The target is the probable mitochondrial tetraacyldisaccharide 4'-kinase (LPXK) of Arabidopsis thaliana.

Target sequence: IASSLYGVALQIRRSLYRYSLLQKHRLPVPVISVGNLSWGGNGKTPMVEYISQFLVDSGLTPLILTRGYAGGDEVKMLERHLRGGPVKIGVGANRAATAALFLDKYGCVDSSSLRSFFDLHERAQVWTISEKIGCIILDDGMQHWSLSRDLEIVMLNGLNPWGNGHLMPHGPLREPLLALERADVAVVHHVDLITKQSLRDIENMIQGFKKSIPIFYSKMVPKYLFDVKNARSHVALEALRCASVLCVSAIGSADAFVKSIEMTGAHYVDRLDFSDHHLFEAEDVETMSRRAKGLEHKSNCKPIIVVTEKDYDRDPEILKCLDSYTVLVLCSELQITPILETDVDSFNYTLMKALAAKFYVSS

Starting nanobody, numbered sequentially along the chain: QVQLVESGGGVVQPGRSLRLSCAASGFTFVEYAMAWYRQAPGKQRELVAFISEGGDHTNYADSVKGRFTISRDNSKNTMYLQMNSLKPEDTAVYYCARVKVFDTSGKYRIFDYWGQGTQVTVSS

Backbone model:
Amino acid sequence: IASSLYGVALQIRRSLYRYSLLQKHRLPVPVISVGNLSWGGNGKTPMVEYISQFLVDSGLTPLILTRGYAGGDEVKMLERHLRGGPVKIGVGANRAATAALFLDKYGCVDSSSLRSFFDLHERAQVWTISEKIGCIILDDGMQHWSLSRDLEIVMLNGLNPWGNGHLMPHGPLREPLLALERADVAVVHHVDLITKQSLRDIENMIQGFKKSIPIFYSKMVPKYLFDVKNARSHVALEALRCASVLCVSAIGSADAFVKSIEMTGAHYVDRLDFSDHHLFEAEDVETMSRRAKGLEHKSNCKPIIVVTEKDYDRDPEILKCLDSYTVLVLCSELQITPILETDVDSFNYTLMKALAAKFYVSS
Amino acid sequence: QVQLVESGGGVVQPGRSLRLSCAASGFTFVEYAMAWYRQAPGKQRELVAFISEGGDHTNYADSVKGRFTISRDNSKNTMYLQMNSLKPEDTAVYYCARVKVFDTSGKYRIFDYWGQGTQVTVSS
Repeated sequence: IASSLYGVALQIRRSLYRYSLLQKHRLPVPVISVGNLSWGGNGKTPMVEYISQFLVDSGLTPLILTRGYAGGDEVKMLERHLRGGPVKIGVGANRAATAALFLDKYGCVDSSSLRSFFDLHERAQVWTISEKIGCIILDDGMQHWSLSRDLEIVMLNGLNPWGNGHLMPHGPLREPLLALERADVAVVHHVDLITKQSLRDIENMIQGFKKSIPIFYSKMVPKYLFDVKNARSHVALEALRCASVLCVSAIGSADAFVKSIEMTGAHYVDRLDFSDHHLFEAEDVETMSRRAKGLEHKSNCKPIIVVTEKDYDRDPEILKCLDSYTVLVLCSELQITPILETDVDSFNYTLMKALAAKFYVSS
Repeated sequence: QVQLVESGGGVVQPGRSLRLSCAASGFTFVEYAMAWYRQAPGKQRELVAFISEGGDHTNYADSVKGRFTISRDNSKNTMYLQMNSLKPEDTAVYYCARVKVFDTSGKYRIFDYWGQGTQVTVSS
């Protein structure tokens, strides 16, 4: 019943926009939306970060618009990764109003400069970092219809792209699958964890709603670790080789996390899985300590406790209470690959081409 | 209509403590970051403390770090400021404010609603 009421509400909203009873706001810089159709493990936040860093490296300052800290753990991780750079992360209840205030505060790159930037010429190498905003990224933007976007990127969890096929609260879908018609680019995340047949099935479903949509693949690649007691530390993955490791996580993809640790060459790997989004408490720290002591006896060496970035950023201080053990945070990066082996276009090229279209006269 | 009502101010001796409260109504409290500001006689308003929507990210003015603690109880729609080791320099009117827009760096914040303020006086 609640899912049916939610579905009716979505249909009413769609009709209001279709008949122009609600208006979309247009902004003077390119707007990229990164969103999903369902909750869980979609790679949305890593994609927002990836695009942000790409734009910075290219000479534009992005503004990320997000729900903020109340929206979850991922904003903390995003802020930590982007800290010290030029990226602005803006929080406000009304995204259009937030965008307008940030553009007023920091200025925006003028149309002619943006047109030159997105044209075929090489990005400016001499002057790159400006406080002026050159692009806006809507974090979790697909359901925010009040802002006009120049590119709609939809992230799909390759492990569970459709859930049970039902809208919230009976299933994980936030919109009907027909909403894929609004997508300009689809990205299938966790492609390293699914079969080729599953990937083809996902592609066929997407193309059933939008035949010519570009489809890219993504995965998380472990890169290094850091010690919870020193977030500036940098520990190579090789430090886990031949070690006893206790994997602790409260994420939706715990199996993927554990598998990543097993592939480092650790001798013993044990796991302690909590429910997704679980906030660690003192009781949990005691449980972690007891489990680590058990592993220590079994392996005759002191184990290393490894957590995910999300678990660390959720509450960095609670993990420091594990005084007797080294606690490391596994840091991974998003890797994006083209949709077909014969397709030479990169995601970055596709992104730039789509944004450049904003500045051309309609053909 | 948005309402922010401060309470808990008063006159105290240096070194003592006070706890300010800000009762919020007329909006979905958990969706907004909140802040405490103060204004001493003849001075500009200054930010004292900021707290995120969920309460897990806070910022403090350098002058109050380690002495003041901002907190919130989203179930009661109330924000608090625990002020310990009070100094005469802390004498001011303290205002509760709702954050309309902020960046996560703390370099930019816009407030859209303010309370009436509560007087805190620290004197011998």

All structures and outcomes described here were computed rather than measured.

## Variant 1: Asp103

Changing the binder's aspartate 103 to valine appeared, in the prediction, to compromise binding severely. Asp103, in CDR3, had rested against the target's Phe102 and hydrogen-bonded to its Tyr106. A valine side chain cannot make that bond, which may explain the loss, although the variant could not be placed reliably on the target. The starting design remained the baseline.

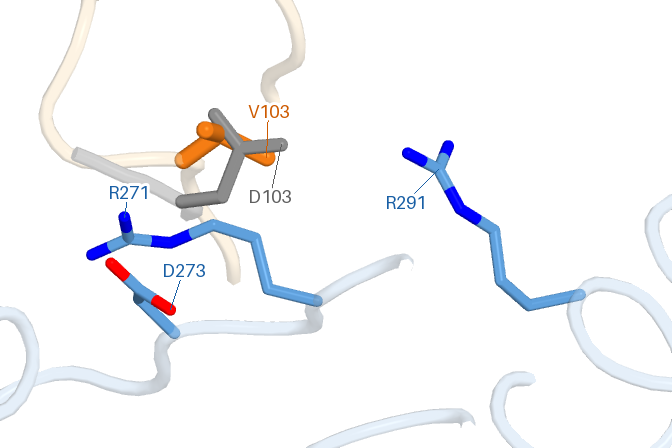
Aspartate 103 (gray) to valine (orange), with the old binder overlaid on the new pose and target Arg271, Asp273 and Arg291 in blue. The close-ups each come from a single predicted structure, whose polar contacts are dashed; some don't hold up in repeat predictions, and the text doesn't count them.

## Variant 2: His57

After the edit of histidine 57 to tyrosine, the binder's predicted affinity was about level with the baseline's. Either ring at this CDR2 position lay against target Tyr69. Binder Glu53 picked up contact with target Gly68 and a hydrogen bond to the Tyr69 backbone, without evident benefit, and the edit was not kept.

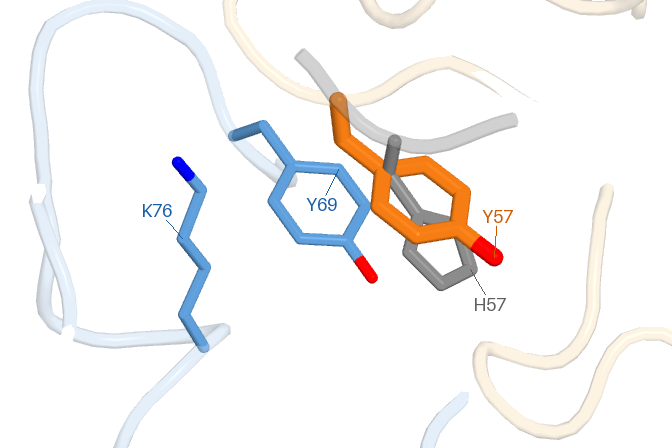
Histidine 57 to tyrosine, with target Tyr69 and Lys76.

## Variant 3: Asp103

For the aspartate 103 to tryptophan variant, binding was expected to be far weaker than the baseline's. No trustworthy pose emerged. An indole might seem a natural partner for the target's Phe102 and Tyr106, but together with valine it suggested that this position needed a hydrogen-bond acceptor more than hydrophobic surface. The edit was dropped.

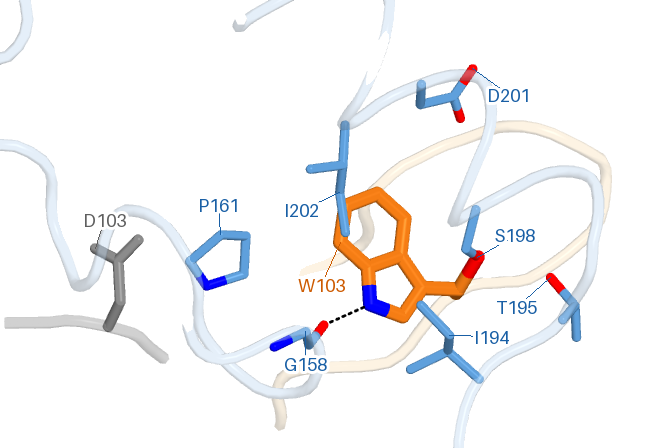
Aspartate 103 to tryptophan, with the old binder overlaid on the new pose and target residues including Ile194, Ser198 and Asp201.

## Variant 4: Asp103

With aspartate 103 changed to glutamate, the binder was predicted to hold the target more tightly. Glu103 kept the contact with target Phe102 and the hydrogen bond to Tyr106, and also packed against the target's Tyr106 and Lys88. The extra methylene probably let the side chain cover more surface while its carboxylate still reached the tyrosine. This variant became the baseline.

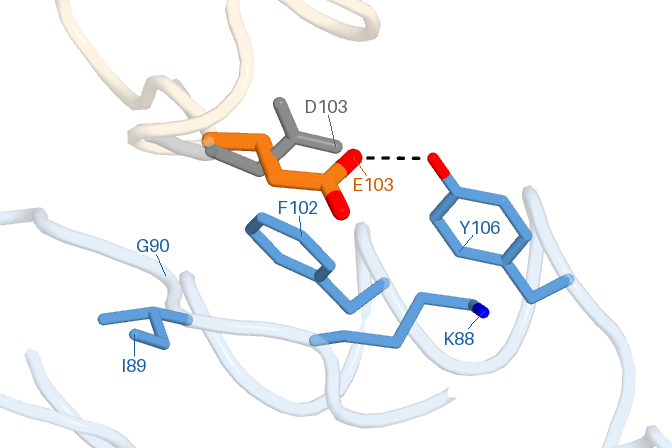
Aspartate 103 to glutamate, with target Lys88, Phe102 and Tyr106.

## Variant 5: His57

With histidine 57 changed to glutamate, modelled binding was essentially preserved. In the new baseline, His57 only grazed target Glu79, whereas Glu57 settled against target Tyr69. Binder Thr104 gained a hydrogen bond to Glu79, while binder Glu103 lost touch with target Lys88. Position 57 seemed to tolerate quite different chemistries, and histidine stayed.

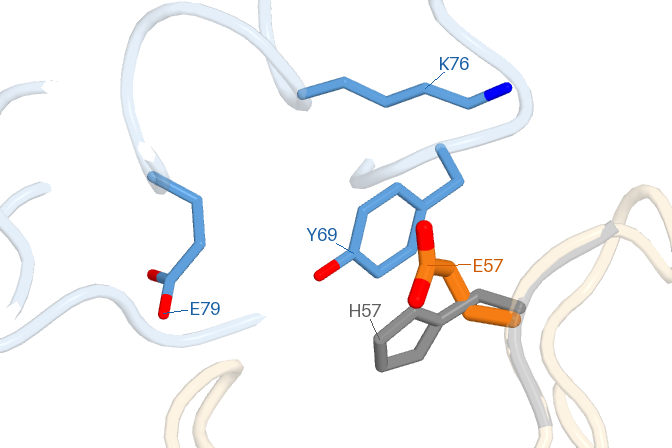
Histidine 57 to glutamate, with target Tyr69, Lys76 and Glu79.

## Variant 6: Ile110

The isoleucine 110 to histidine variant showed improved binding in the prediction. Ile110, in CDR3, had made no consistent contact with the target. His110 reached target Leu101, which the binder's Lys100 and Val101 had already touched in the starting design. The flat imidazole plausibly helped cover that leucine. The edit joined Glu103 in the baseline.

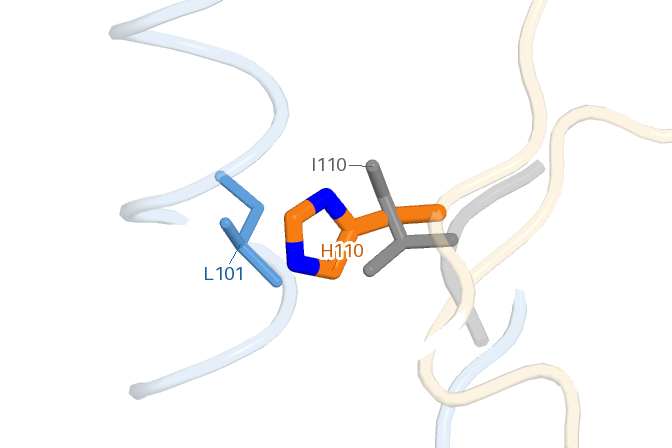
Isoleucine 110 to histidine, with target Leu101.

## Variant 7: Val101

By the calculation, changing valine 101 to asparagine weakened binding drastically. Val101, in CDR3, had nestled against Thr98, Leu101 and Phe102, a largely nonpolar face of a target helix. The variant had no dependable pose to inspect, but burying an amide there would presumably cost hydrogen bonds to water and return little. Valine was retained.

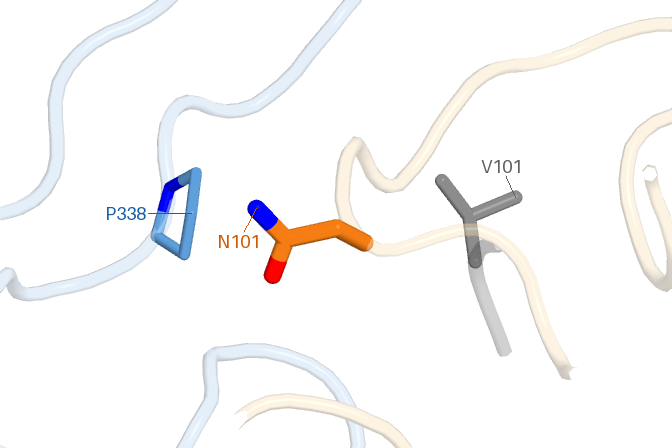
Valine 101 to asparagine, with the old binder overlaid on the new pose and target Pro338.

## Variant 8: Glu53

After the edit of glutamate 53 to serine, the binder lost predicted affinity relative to the baseline. Glu53, in CDR2, had only brushed the target's Val91 and its loop from Arg67 to Ala70. Ser53 hydrogen-bonded to that loop's backbone at Gly68 and Tyr69 and packed against Tyr69.

Elsewhere, binder Asp56 traded its salt bridge with target Lys76 for a backbone hydrogen bond and a contact with target Gly72. The binder's Lys100 and Glu103 let go of target Leu101 and Lys88, respectively. Those losses, or the removal of a negative charge near Arg67, may have outweighed the new bonds. The baseline stood.

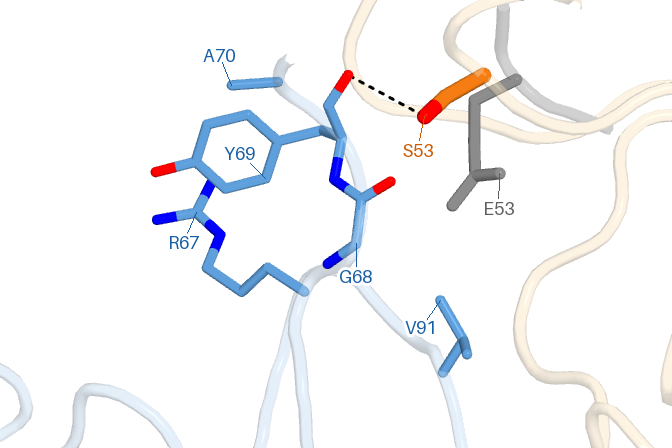
Glutamate 53 to serine, with target Arg67, Gly68, Tyr69, Ala70 and Val91.

## Variant 9: Phe102

With the binder's phenylalanine 102 changed to tryptophan, binding was expected to be stronger than the baseline's. This CDR3 residue had touched target Tyr69 and Val91 and made a main-chain hydrogen bond with the latter, on a strand. Trp102 kept both interactions with Val91 but no longer packed against Tyr69.

Binder Asp56 again exchanged its salt bridge to target Lys76 for a backbone hydrogen bond, and binder Glu103 lost target Lys88, so those shifts alone were unlikely to explain the Ser53 result. The larger ring may have filled the space beside Val91 better, but the contacts did not account for the gain. Trp102 was carried forward with Glu103 and His110.

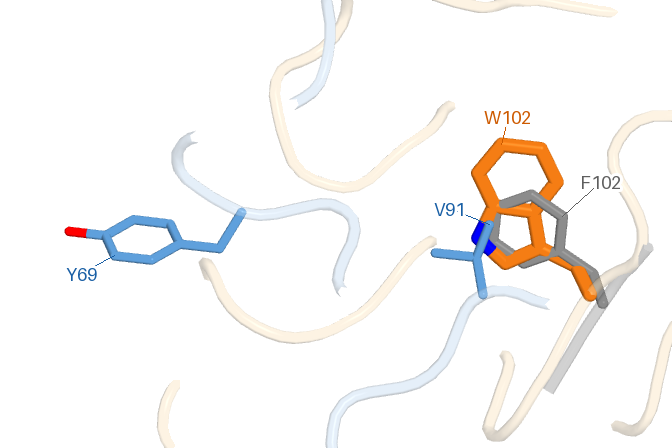
Binder phenylalanine 102 to tryptophan, with target Tyr69 and Val91.

## Variant 10: Val101 and Glu103

With valine 101 changed to methionine and glutamate 103 to valine, the binder was predicted to hold the target far more weakly. It found no convincing placement. Losing the carboxylate that bonded to target Tyr106 was a reasonable suspect, given the earlier valine at 103, but this variant could not separate the edits. Neither was kept.

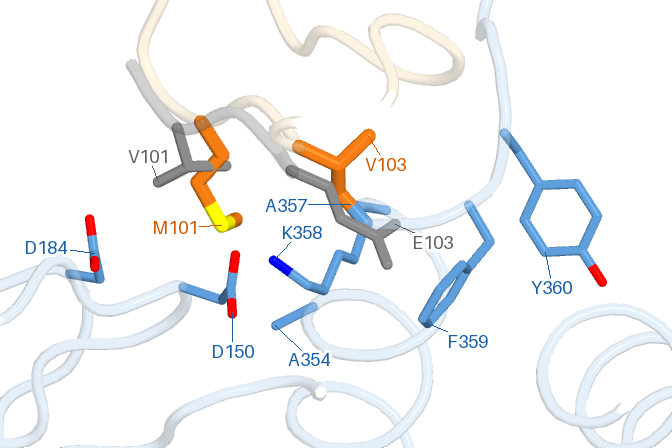
Valine 101 to methionine and glutamate 103 to valine, with the old binder overlaid on the new pose and target residues including Asp150, Asp184, Lys358 and Phe359.

## Variant 11: Asp56 and His110

Under the paired edits of aspartate 56 to glutamate and histidine 110 to leucine, computed binding was roughly preserved. In CDR2, Glu56 kept the backbone hydrogen bond to target Lys76 but shifted its packing from that lysine to target Gly72. Leu110 touched target Leu101 as histidine had, hinting that reaching this residue mattered more than having a ring. Binder Glu103 regained target Lys88, while binder Glu53 lost target Gly68. The baseline was unchanged.

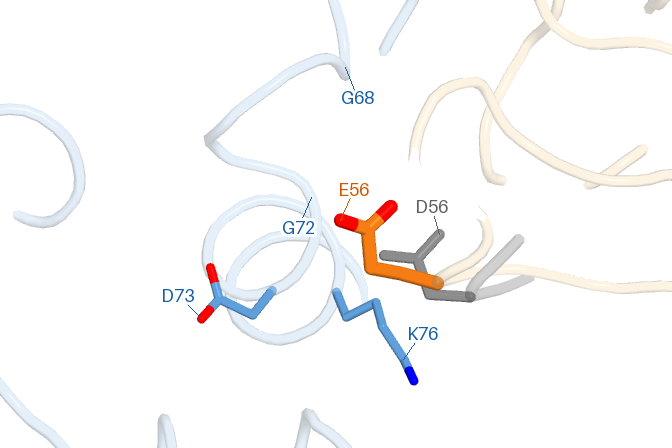
Aspartate 56 to glutamate, with target Gly68, Gly72, Asp73 and Lys76.

## Variant 12: Val101 and Thr104

The variant combining valine 101 to phenylalanine with threonine 104 to histidine showed sharply reduced binding in the model. Phe101 met the same helix residues as valine had. His104, also in CDR3, kept threonine's contacts with target Glu79 and Ile89, including the main-chain hydrogen bond to Ile89, and added target Val75.

However, binder Lys100 lost target Leu101, and binder Asp56 stopped packing against target Lys76 and came near the like-charged target Asp73. The added bulk may have nudged the binder out of position, though neither edit could be blamed individually. Both were discarded.

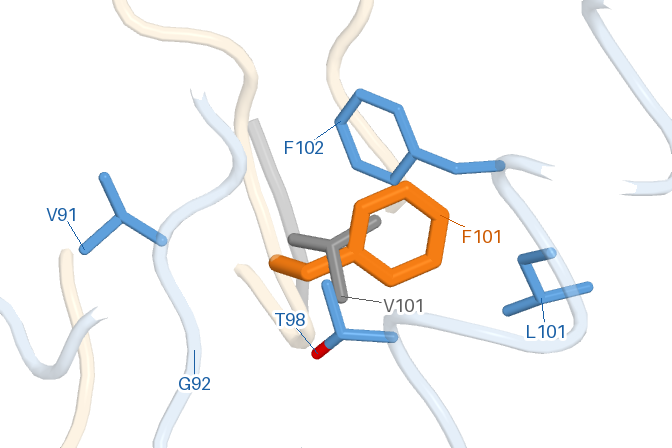
Valine 101 to phenylalanine, with target Val91, Gly92, Thr98, Leu101 and Phe102.

## Variant 13: Glu53

In the prediction, changing glutamate 53 to lysine appeared to compromise binding. Glu53 had been lying against target Gly68. Lys53 instead touched target Ala70 and hydrogen-bonded to the backbone of target Arg67, bringing two positive charges close together. Binder Asp56 lost its hold on target Lys76, and the binder's Asp56, His57 and Trp102 replaced its Val30 against target Tyr69. As with serine, the result suggested that an acid suited the neighborhood of Arg67, and Glu53 stayed.

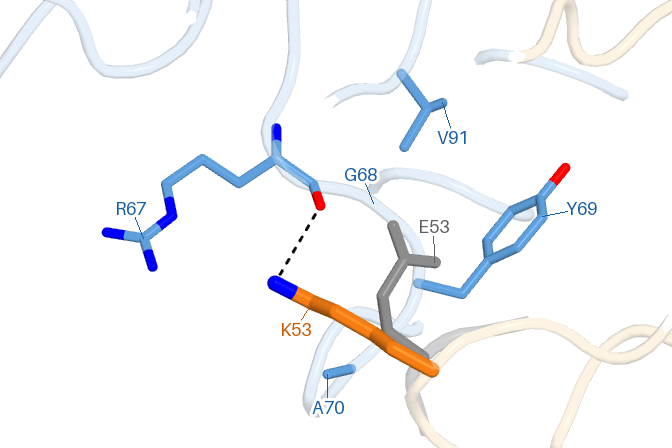
Glutamate 53 to lysine, with target Arg67, Gly68, Tyr69, Ala70 and Val91.

## Variant 14: Val30 and Val101

After the edits of valine 30 to phenylalanine and valine 101 to methionine, predicted affinity was on par with the baseline's. Phe30, in CDR1, kept valine's contact with target Tyr69, and Met101 covered the target's Thr98, Leu101 and Phe102. The binder's Glu31 and Asp56 gained contacts with target Tyr69 and Gly72, respectively. A flexible nonpolar chain thus seemed acceptable at 101, at least alongside Phe30, which strengthened the suspicion of Val103 in variant 10. Neither edit was adopted.

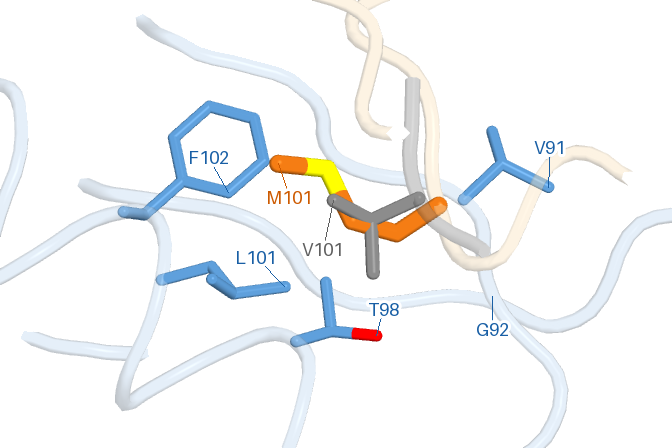
Valine 101 to methionine, with target Val91, Gly92, Thr98, Leu101 and Phe102.

## The resulting design

The best design overall was variant 9, carrying aspartate 103 to glutamate, isoleucine 110 to histidine and phenylalanine 102 to tryptophan. It was predicted to bind far better than the starting nanobody, with a confidently modelled interface.

Final sequence: QVQLVESGGGVVQPGRSLRLSCAASGFTFVEYAMAWYRQAPGKQRELVAFISEGGDHTNYADSVKGRFTISRDNSKNTMYLQMNSLKPEDTAVYYCARVKVWETSGKYRHFDYWGQGTQVTVSS

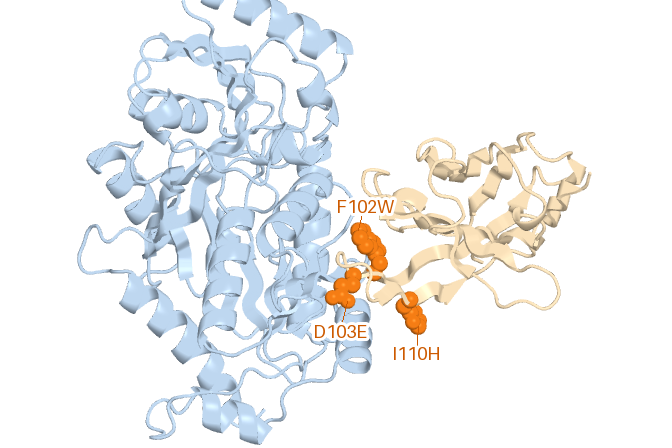
The whole final complex, with the target pale blue, the binder pale orange and the side chains that differ from the start as orange spheres.

## What this target wants

The predictions favored a CDR3 that paired its main chain with the target's strand, through binder residues 102 and 104 to target Val91 and Ile89, while covering the adjacent helix. On the binder, they preferred a compact or flexible nonpolar residue at 101, tryptophan over phenylalanine at 102, and an acid at 103, ideally glutamate, to bond with target Tyr106. They also favored a side chain at 110 that reached target Leu101, as histidine and leucine did. The binder's Lys100 and Tyr108 lay against the same helix but were never varied.

Outside CDR3, the models preferred glutamate at binder position 53, near target Arg67, and tolerated the substitutions tried at 30, 56 and 57. They disfavored asparagine at 101, hydrophobic residues at 103, serine or lysine at 53, and bulky rings at 101 and 104 together. Extra contacts alone did not reliably signal better predicted binding.